The target, an HTH arsR-type domain-containing protein from unclassified Bacillota: MELEPWEYFAFRLLGNPARFQMLRALKQTPMTSREMAKNLELHLGAVSRDVSNMQDAGLLNIEFYNGCRRYSVNEQSLQILARHILDLCQESGET

The starting binder, a nanobody (VHH): EVQLVESGGGLVQAGGSLGLSCSASGLVSRILLMGWYRQAPGKQREFVARIRVFDRTDYADTVKGRFTISRDNAKNTVYLQMNSLKPEDTAVYYCSSKDYYGNDYWGQGTLVTVSS

Computed backbone of the complex, before any changes:
């Protein structure tokens, strides 16, 4: 079965060390792009581009605190991707 | 590749409403998201609205509460309903899309003129 466009894009994004580190950090606490760049010692421009792409792929949720945009992990989207990987592991002819 | 065709532009008086549409064709099964940008004479193209996965929408602050983006996936079409139009909304409106490789596609634009 063909995956949805967001699922293909999300799998591609997950295959990067910096983006995966961002997701790990966001699992601990919601953060702004500036906070992620500081905590992970990454350039803010690169973090901003990765965050924009991860939003487009459905991997992030947005919260607003005091006029500031904070990101958190969209766990439901990650579970959908994990299900696809597990389905790939199943034997032919079984459901 | 994806081709985008806008329609619905025209002349409208301030305070009025106008609906834009954008039809996608070609490799539409690859489309990740669609949106709208605009460019007024002498200005840079600016973001207006976007509809993402799970029907998540984003709007530029200047249009929040006045503009609504929606889509019809069966028709591969995105719509922009523009209400309470102001002269500063005058611009060429461009449809945009992104595919799951991250490639961006643009329409040729449709002119919206808001007279006072």
């Amino acid at each position: 079965m063909e995956l949805e466009p967001w699922e293909y894009f999300a799998f591609r994004l997950l295959g990067n060390p910096a983006r995966f580190q961002m997701l790990r950090a966001l699992k601990q606490t919601p953060m702004t792009s500036r906070e992620m760049a500081k905590n992970l010692e990454l350039h803010l421009g690169a973090v901003s581009r990765d965050v924009s792409n991860m939003q487009d792929a459905g991997l992030l949720n947005i919260e607003f605190y005091n006029g500031c945009r904070r990101y958190s992990v969209n766990e439901q989207s990650l579970q959908i991707l994990a299900r696809h990987i597990l389905d790939l592991c199943q034997e032919s002819g079984e459901t | 590749e994806v081709q985008l065709v806008e329609s619905g532009g025209g002349l409208v008086q301030a305070g009025g409403s106008l609906g834009l549409s954008c039809s996608a064709s070609g490799l539409v099964s690859r489309i990740l998201l669609m949106g709208w940008y605009r460019q007024a004479p002498g200005k840079q193209r600016e973001f207006v609205a976007r509809i993402r996965v799970f029907d998540r929408t984003d709007y530029a602050d200047t249009v929040k509460g006045r503009f609504t983006i929606s889509r019809d996936n069966a028709k591969n079409t995105v719509y922009l309903q523009m209400n309470s139009l102001k002269p500063e909304d005058t611009a060429v409106y461009y449809c945009s899309s992104k595919d799951y490789y991250g490639n961006d596609y643009w329409g040729q634009g449709t002119l919206v003129t808001v007279s006072s």

Numbering is sequential along each chain rather than by an antibody scheme. The site is mostly helical. The target's P5, W6, Y8 and F9 form a nonpolar patch, near R12 and a polar stretch holding N53, Q55 and D56, while its strands contribute I62 and R69. Every structure and binding outcome here comes from computation, not measurement.

Does L33Y/R52V/Y100W gain or lose affinity? The binder's L33 rests against target D56, its R52 touches target Q55 and forms a salt bridge with D56, and its Y100 lies on target P5 and Y8.

Result: It is predicted to lose a great deal, and no reliable pose emerges. Removing the salt bridge while enlarging two contact residues may be too disruptive. The starting design remains the parent sequence.

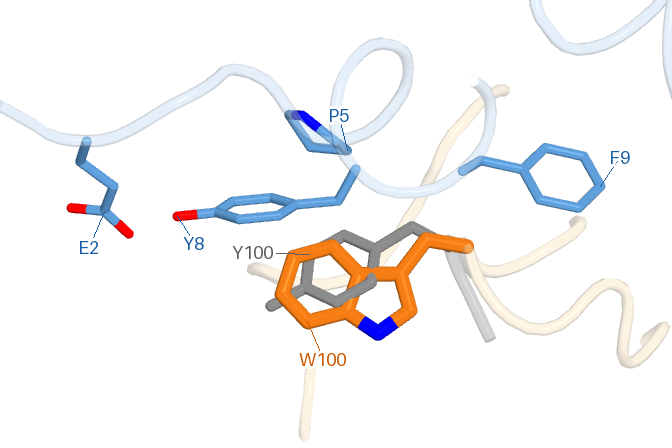
Y100W near target P5, Y8 and F9, with the old side chain gray, the new one orange and the target's residues blue. Each close-up shows one of several predicted models, with close polar atoms joined by dashes; a bond that most other predictions lack is treated as absent in the text.

Is R52K/F54Q/Y101S bad news for binding? Besides R52, this candidate changes F54, which leans on target W6, and Y101, which makes a backbone hydrogen bond to target R12.

Result: Yes, predicted binding suffers, and the placement is uncertain. Lysine keeps the charge but lacks arginine's broad hydrogen-bonding tip, and two aromatic rings disappear. Any of these could matter.

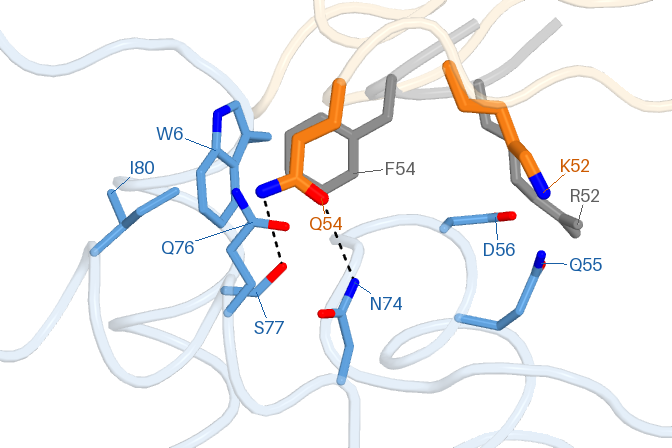
F54Q and R52K near target W6, Q55 and D56.

Is R30E/R52F/Y100P worth synthesizing for tighter binding? The binder's R30 only grazes target P5, while R52 pairs with target D56 and Y100 covers target P5 and Y8.

Result: No, it is expected to bind far worse, with no trustworthy pose. Two positive charges vanish beside the target's acidic E2 and D56, and proline may distort CDR3.

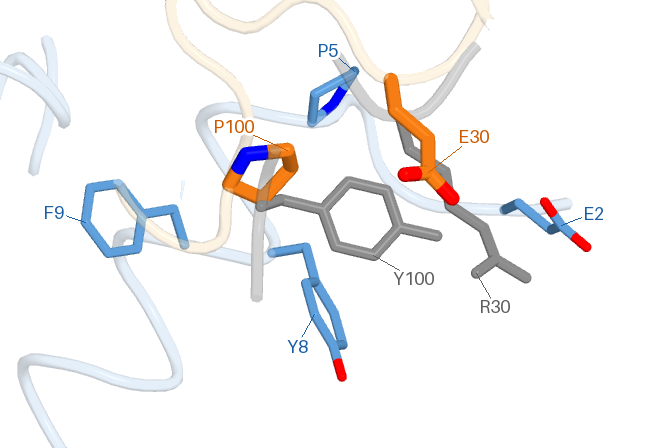
Y100P and R30E near target E2, P5 and Y8.

What is the binding outcome of S29G/L33A/Y100Q? The binder's S29 brushes target P5, L33 meets target D56, and Y100 sits over target P5 and Y8.

Result: A large predicted improvement, making this the parent sequence. G29 has no lasting contact, A33 still meets D56, and Q100 keeps P5. The binder's L32 leaves D56, but its R50 gains a salt bridge there, R52 adds close contact with D56, and R30 settles on P5. Smaller side chains may let the arginines approach, though no single mutation can take the credit.

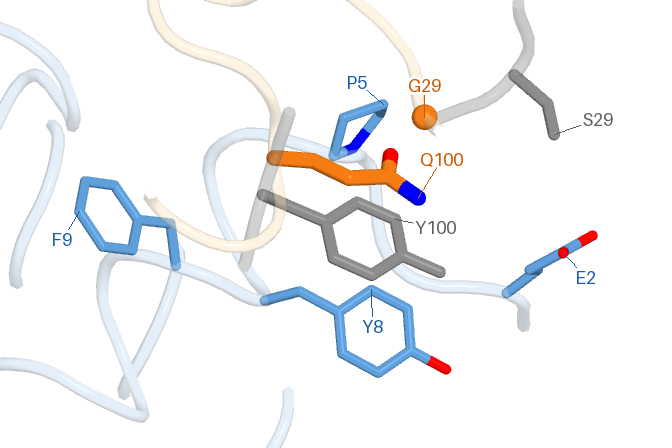
Y100Q and S29G near target E2, P5, Y8 and F9.

Does R52N/Y59Q/G102L reduce affinity? The binder's R52 engages target Q55 and D56, Y59 makes a backbone hydrogen bond to target R69, and G102 skims target F9 and R12.

Result: Yes, sharply in the prediction, leaving no dependable pose. Neutral asparagine cannot replace the salt bridge, and leucine may crowd the space around glycine.

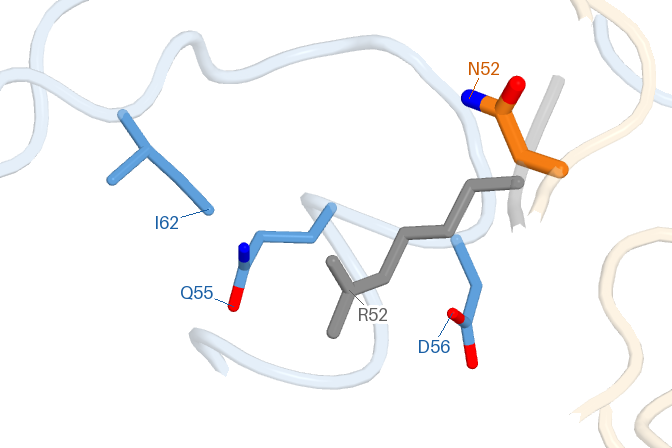
R52N, laid onto the parent sequence's pose, near target Q55, D56 and I62.

What is the verdict on V53S/F54A/R56Y? The binder's V53 and F54 both press on target W6, and its R56 hydrogen-bonds to target N61.

Result: Unfavorable, with far weaker predicted binding and an unresolved pose. Serine and alanine probably offer too little nonpolar surface to cover the tryptophan.

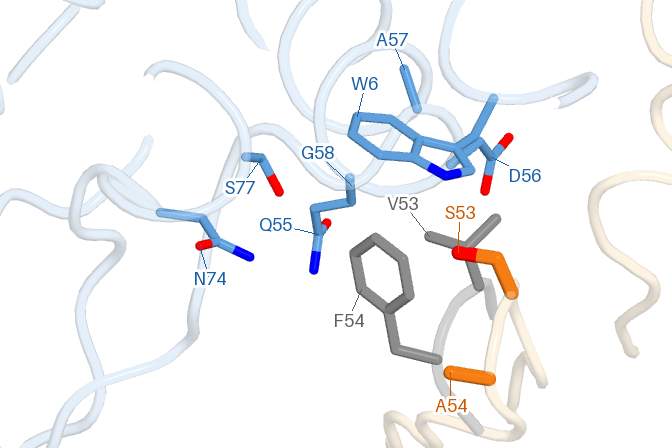
V53S and F54A near target W6.

Does A33V/F54Y/Y59W gain or lose affinity? In the parent sequence, A33 touches target D56, F54 touches target W6, and Y59 has its backbone bond to target R69.

Result: It loses predicted affinity. V33 keeps D56, but Y54 trades W6 for a hydrogen bond to target S77, and W59 loses R69. The binder's R50 loses its D56 salt bridge and its D58 leaves target I62. Its R30 gains bonds to target E2 and L3, apparently too little compensation.

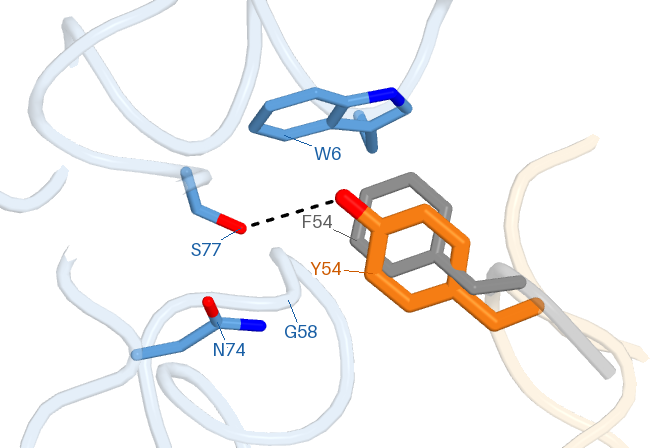
F54Y near target W6 and S77.

Is D58Y/Q100E/G102L bad news for binding? The binder's D58 touches target I62 and pairs with target R69, Q100 rests on target P5, and G102 lies at the edge of target F9 and R12.

Result: Yes, predicted binding suffers badly, and the model cannot place the binder with confidence. Likely costs include the lost salt bridge and a new charge beside a nonpolar patch.

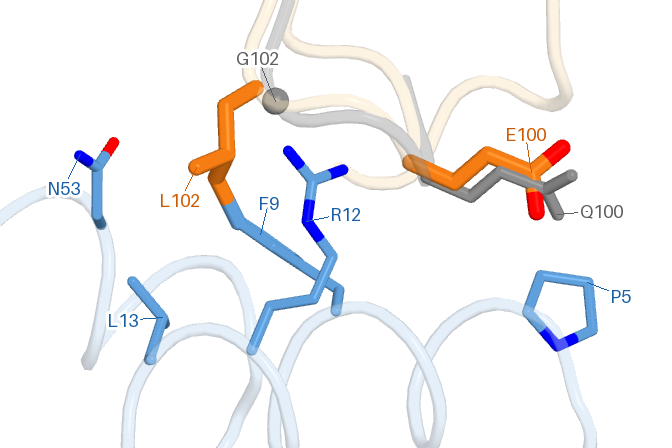
Q100E and G102L near target P5, F9 and R12.

Is L32F/R50K/K98F worth synthesizing? The binder's L32 nestles against target P5, W6 and F9, and R50 pairs with target D56. K98 touches target F9 and D56 and hydrogen-bonds to target N53.

Result: No, it should bind far worse, according to the model. F32 keeps its partners and adds D56, and K50 keeps the salt bridge. F98 retains only F9, however, and the binder's R30, A33 and D58 also lose contacts. Removing lysine's charged tip near N53 and D56 is a plausible cause.

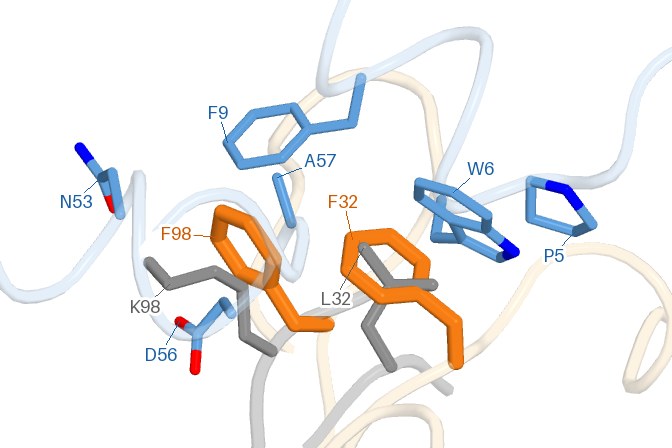
L32F and K98F near target W6, F9, N53 and D56.

What is the outcome of V53P/Q100Y/G102D? The binder's V53 contacts target W6, Q100 contacts target P5, and G102 is just within reach of target F9 and R12.

Result: A large predicted reduction. With no credible pose, contacts cannot explain it, though proline may bend CDR2 away from W6.

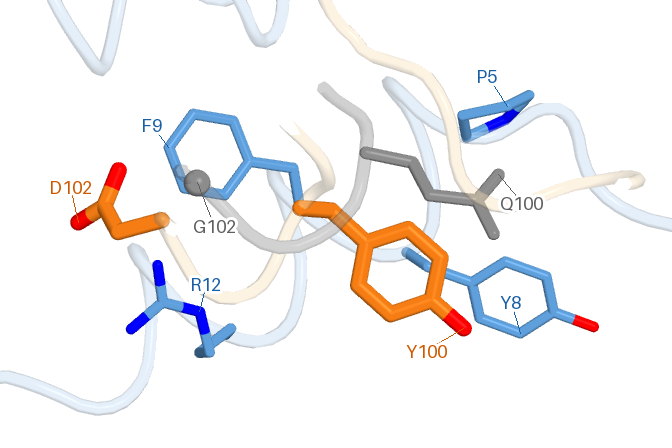
Q100Y and G102D near target P5, Y8, F9 and R12.

Does L32F/R56K/Y59Q reduce affinity? The binder's L32 sits on target P5, W6 and F9, while R56 bonds to target N61 and Y59 to target R69.

Result: No, predicted affinity is about the same, and the parent sequence stays. F32 again adds D56, and K56 and Q59 preserve both hydrogen bonds. This apparent tolerance suggests that L32F and Y59Q were not the main problems in earlier candidates.

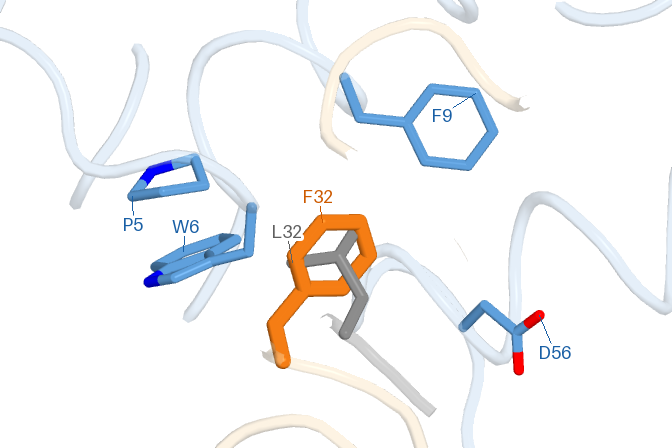
L32F near target P5, W6, F9 and D56.

What is the verdict on A33G/R52S/D58E? The binder's A33 and R52 both meet target D56, R52 also touches target Q55, and D58 engages target I62 and R69.

Result: Unfavorable, with much weaker modelled binding. G33 and S52 lose steady contact with the target. E58 keeps the R69 salt bridge and bonds to Q55, but that probably cannot offset the thinner contact around D56.

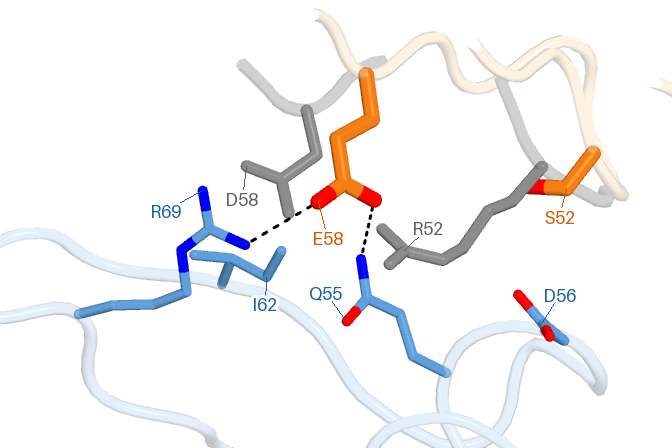
D58E and R52S near target Q55, D56, I62 and R69.

Does L32V/R56I/Y59F gain or lose affinity? The binder's L32 covers target P5, W6 and F9, R56 hydrogen-bonds to target N61, and Y59 holds target R69 through a backbone bond.

Result: It gains predicted affinity and becomes the parent sequence. V32 and F59 keep those contacts, while I56 gives up N61. The binder's R30 gains a salt bridge to target E2 and a hydrogen bond to the backbone of target L3, and Q100 reaches target Y8. Its D58 slips off target I62, and its K98 off target D56. The shorter valine may let CDR1 settle closer, but its contribution is not isolated.

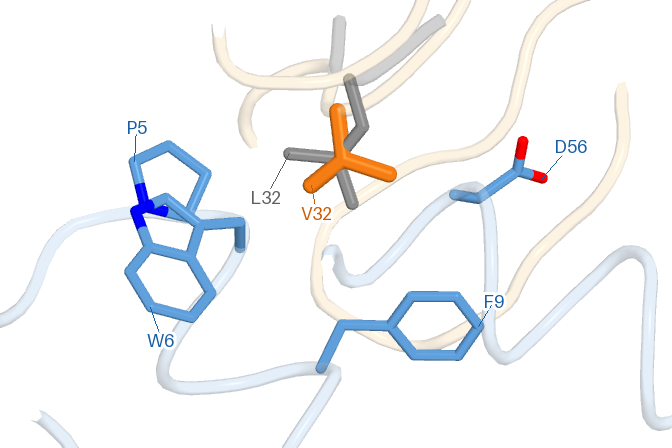
L32V near target P5, W6, F9 and D56.

Is I56Q/Q100Y/G102D bad news for binding? The binder's I56 has no stable partner, Q100 lies on target P5 and Y8, and G102 grazes target F9.

Result: Yes, predicted binding falls. Q56 brushes target L60 and N61, Y100 adds F9, and D102 touches F9 and bonds to target N53. Yet the binder's R30 loses target E2, L3 and P5, so a bulkier CDR3 may gain contacts at CDR1's expense.

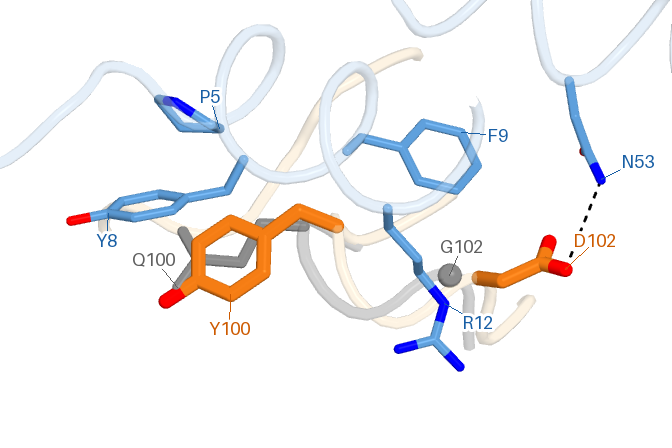
Q100Y and G102D near target P5, Y8, F9 and N53.

Is V32L/D58E/N103R worth synthesizing? The binder's V32 rests on target P5, W6 and F9, D58 pairs with target R69, and N103 has no regular contact.

Result: No, it is predicted to bind far worse. L32 keeps the same partners, E58 keeps R69 and adds target I62, and R103 finds none. The binder's K98 gains a salt bridge to target D56, while R30 loses target E2 and L3 and Q100 loses target Y8. These shifts do not readily explain so large a drop.

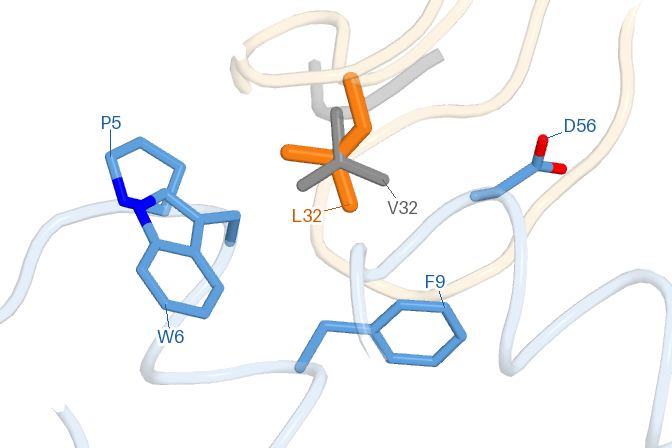
V32L near target P5, W6, F9 and D56.

What is the outcome of V32W/R52L/K98Y? The binder's V32 occupies target P5, W6 and F9, R52 grips target Q55 and D56, and K98 touches target F9 and bonds to target N53.

Result: A steep predicted reduction, with no convincing pose. Two positive charges near D56 are gone, and tryptophan may overfill the patch.

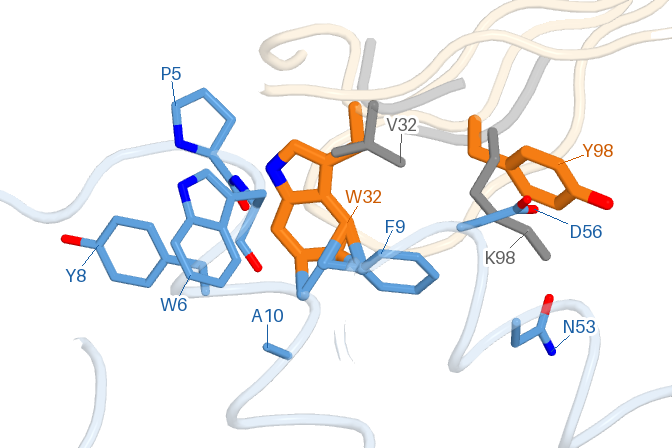
V32W and K98Y near target W6, F9, N53 and D56.

The best design carries S29G/L32V/L33A/R56I/Y59F/Y100Q and is predicted to bind far better than the start, with a moderately confident interface: EVQLVESGGGLVQAGGSLGLSCSASGLVGRIVAMGWYRQAPGKQREFVARIRVFDITDFADTVKGRFTISRDNAKNTVYLQMNSLKPEDTAVYYCSSKDQYGNDYWGQGTLVTVSS

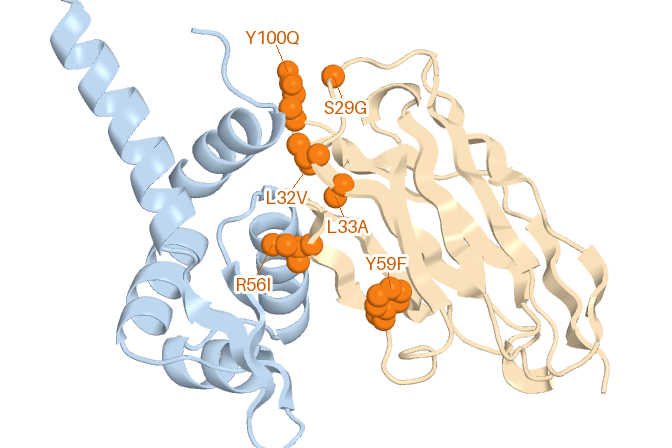
The final complex, with the target pale blue, the binder pale orange and side chains that differ from the start as orange spheres.

So what does this target want? The predictions favor positive charge around its D56, supplied by the binder's R50 and R52, with a small A33 alongside and K98 reaching target N53. They favor nonpolar cover for target P5, W6 and F9 from the binder's V32, V53 and F54, with Q100 on target P5 and Y8. At the edges, the binder's R30 pairs with target E2 and its D58 with target R69, while positions 59 and 101 take part in backbone hydrogen bonds. Position 56 seems to need no contact.

The predictions argue against replacing the binder's R52, K98 or D58, stripping the cover from target W6, or enlarging the binder's G102. Every candidate that did so fared worse, although each carried other mutations, so these remain inferences.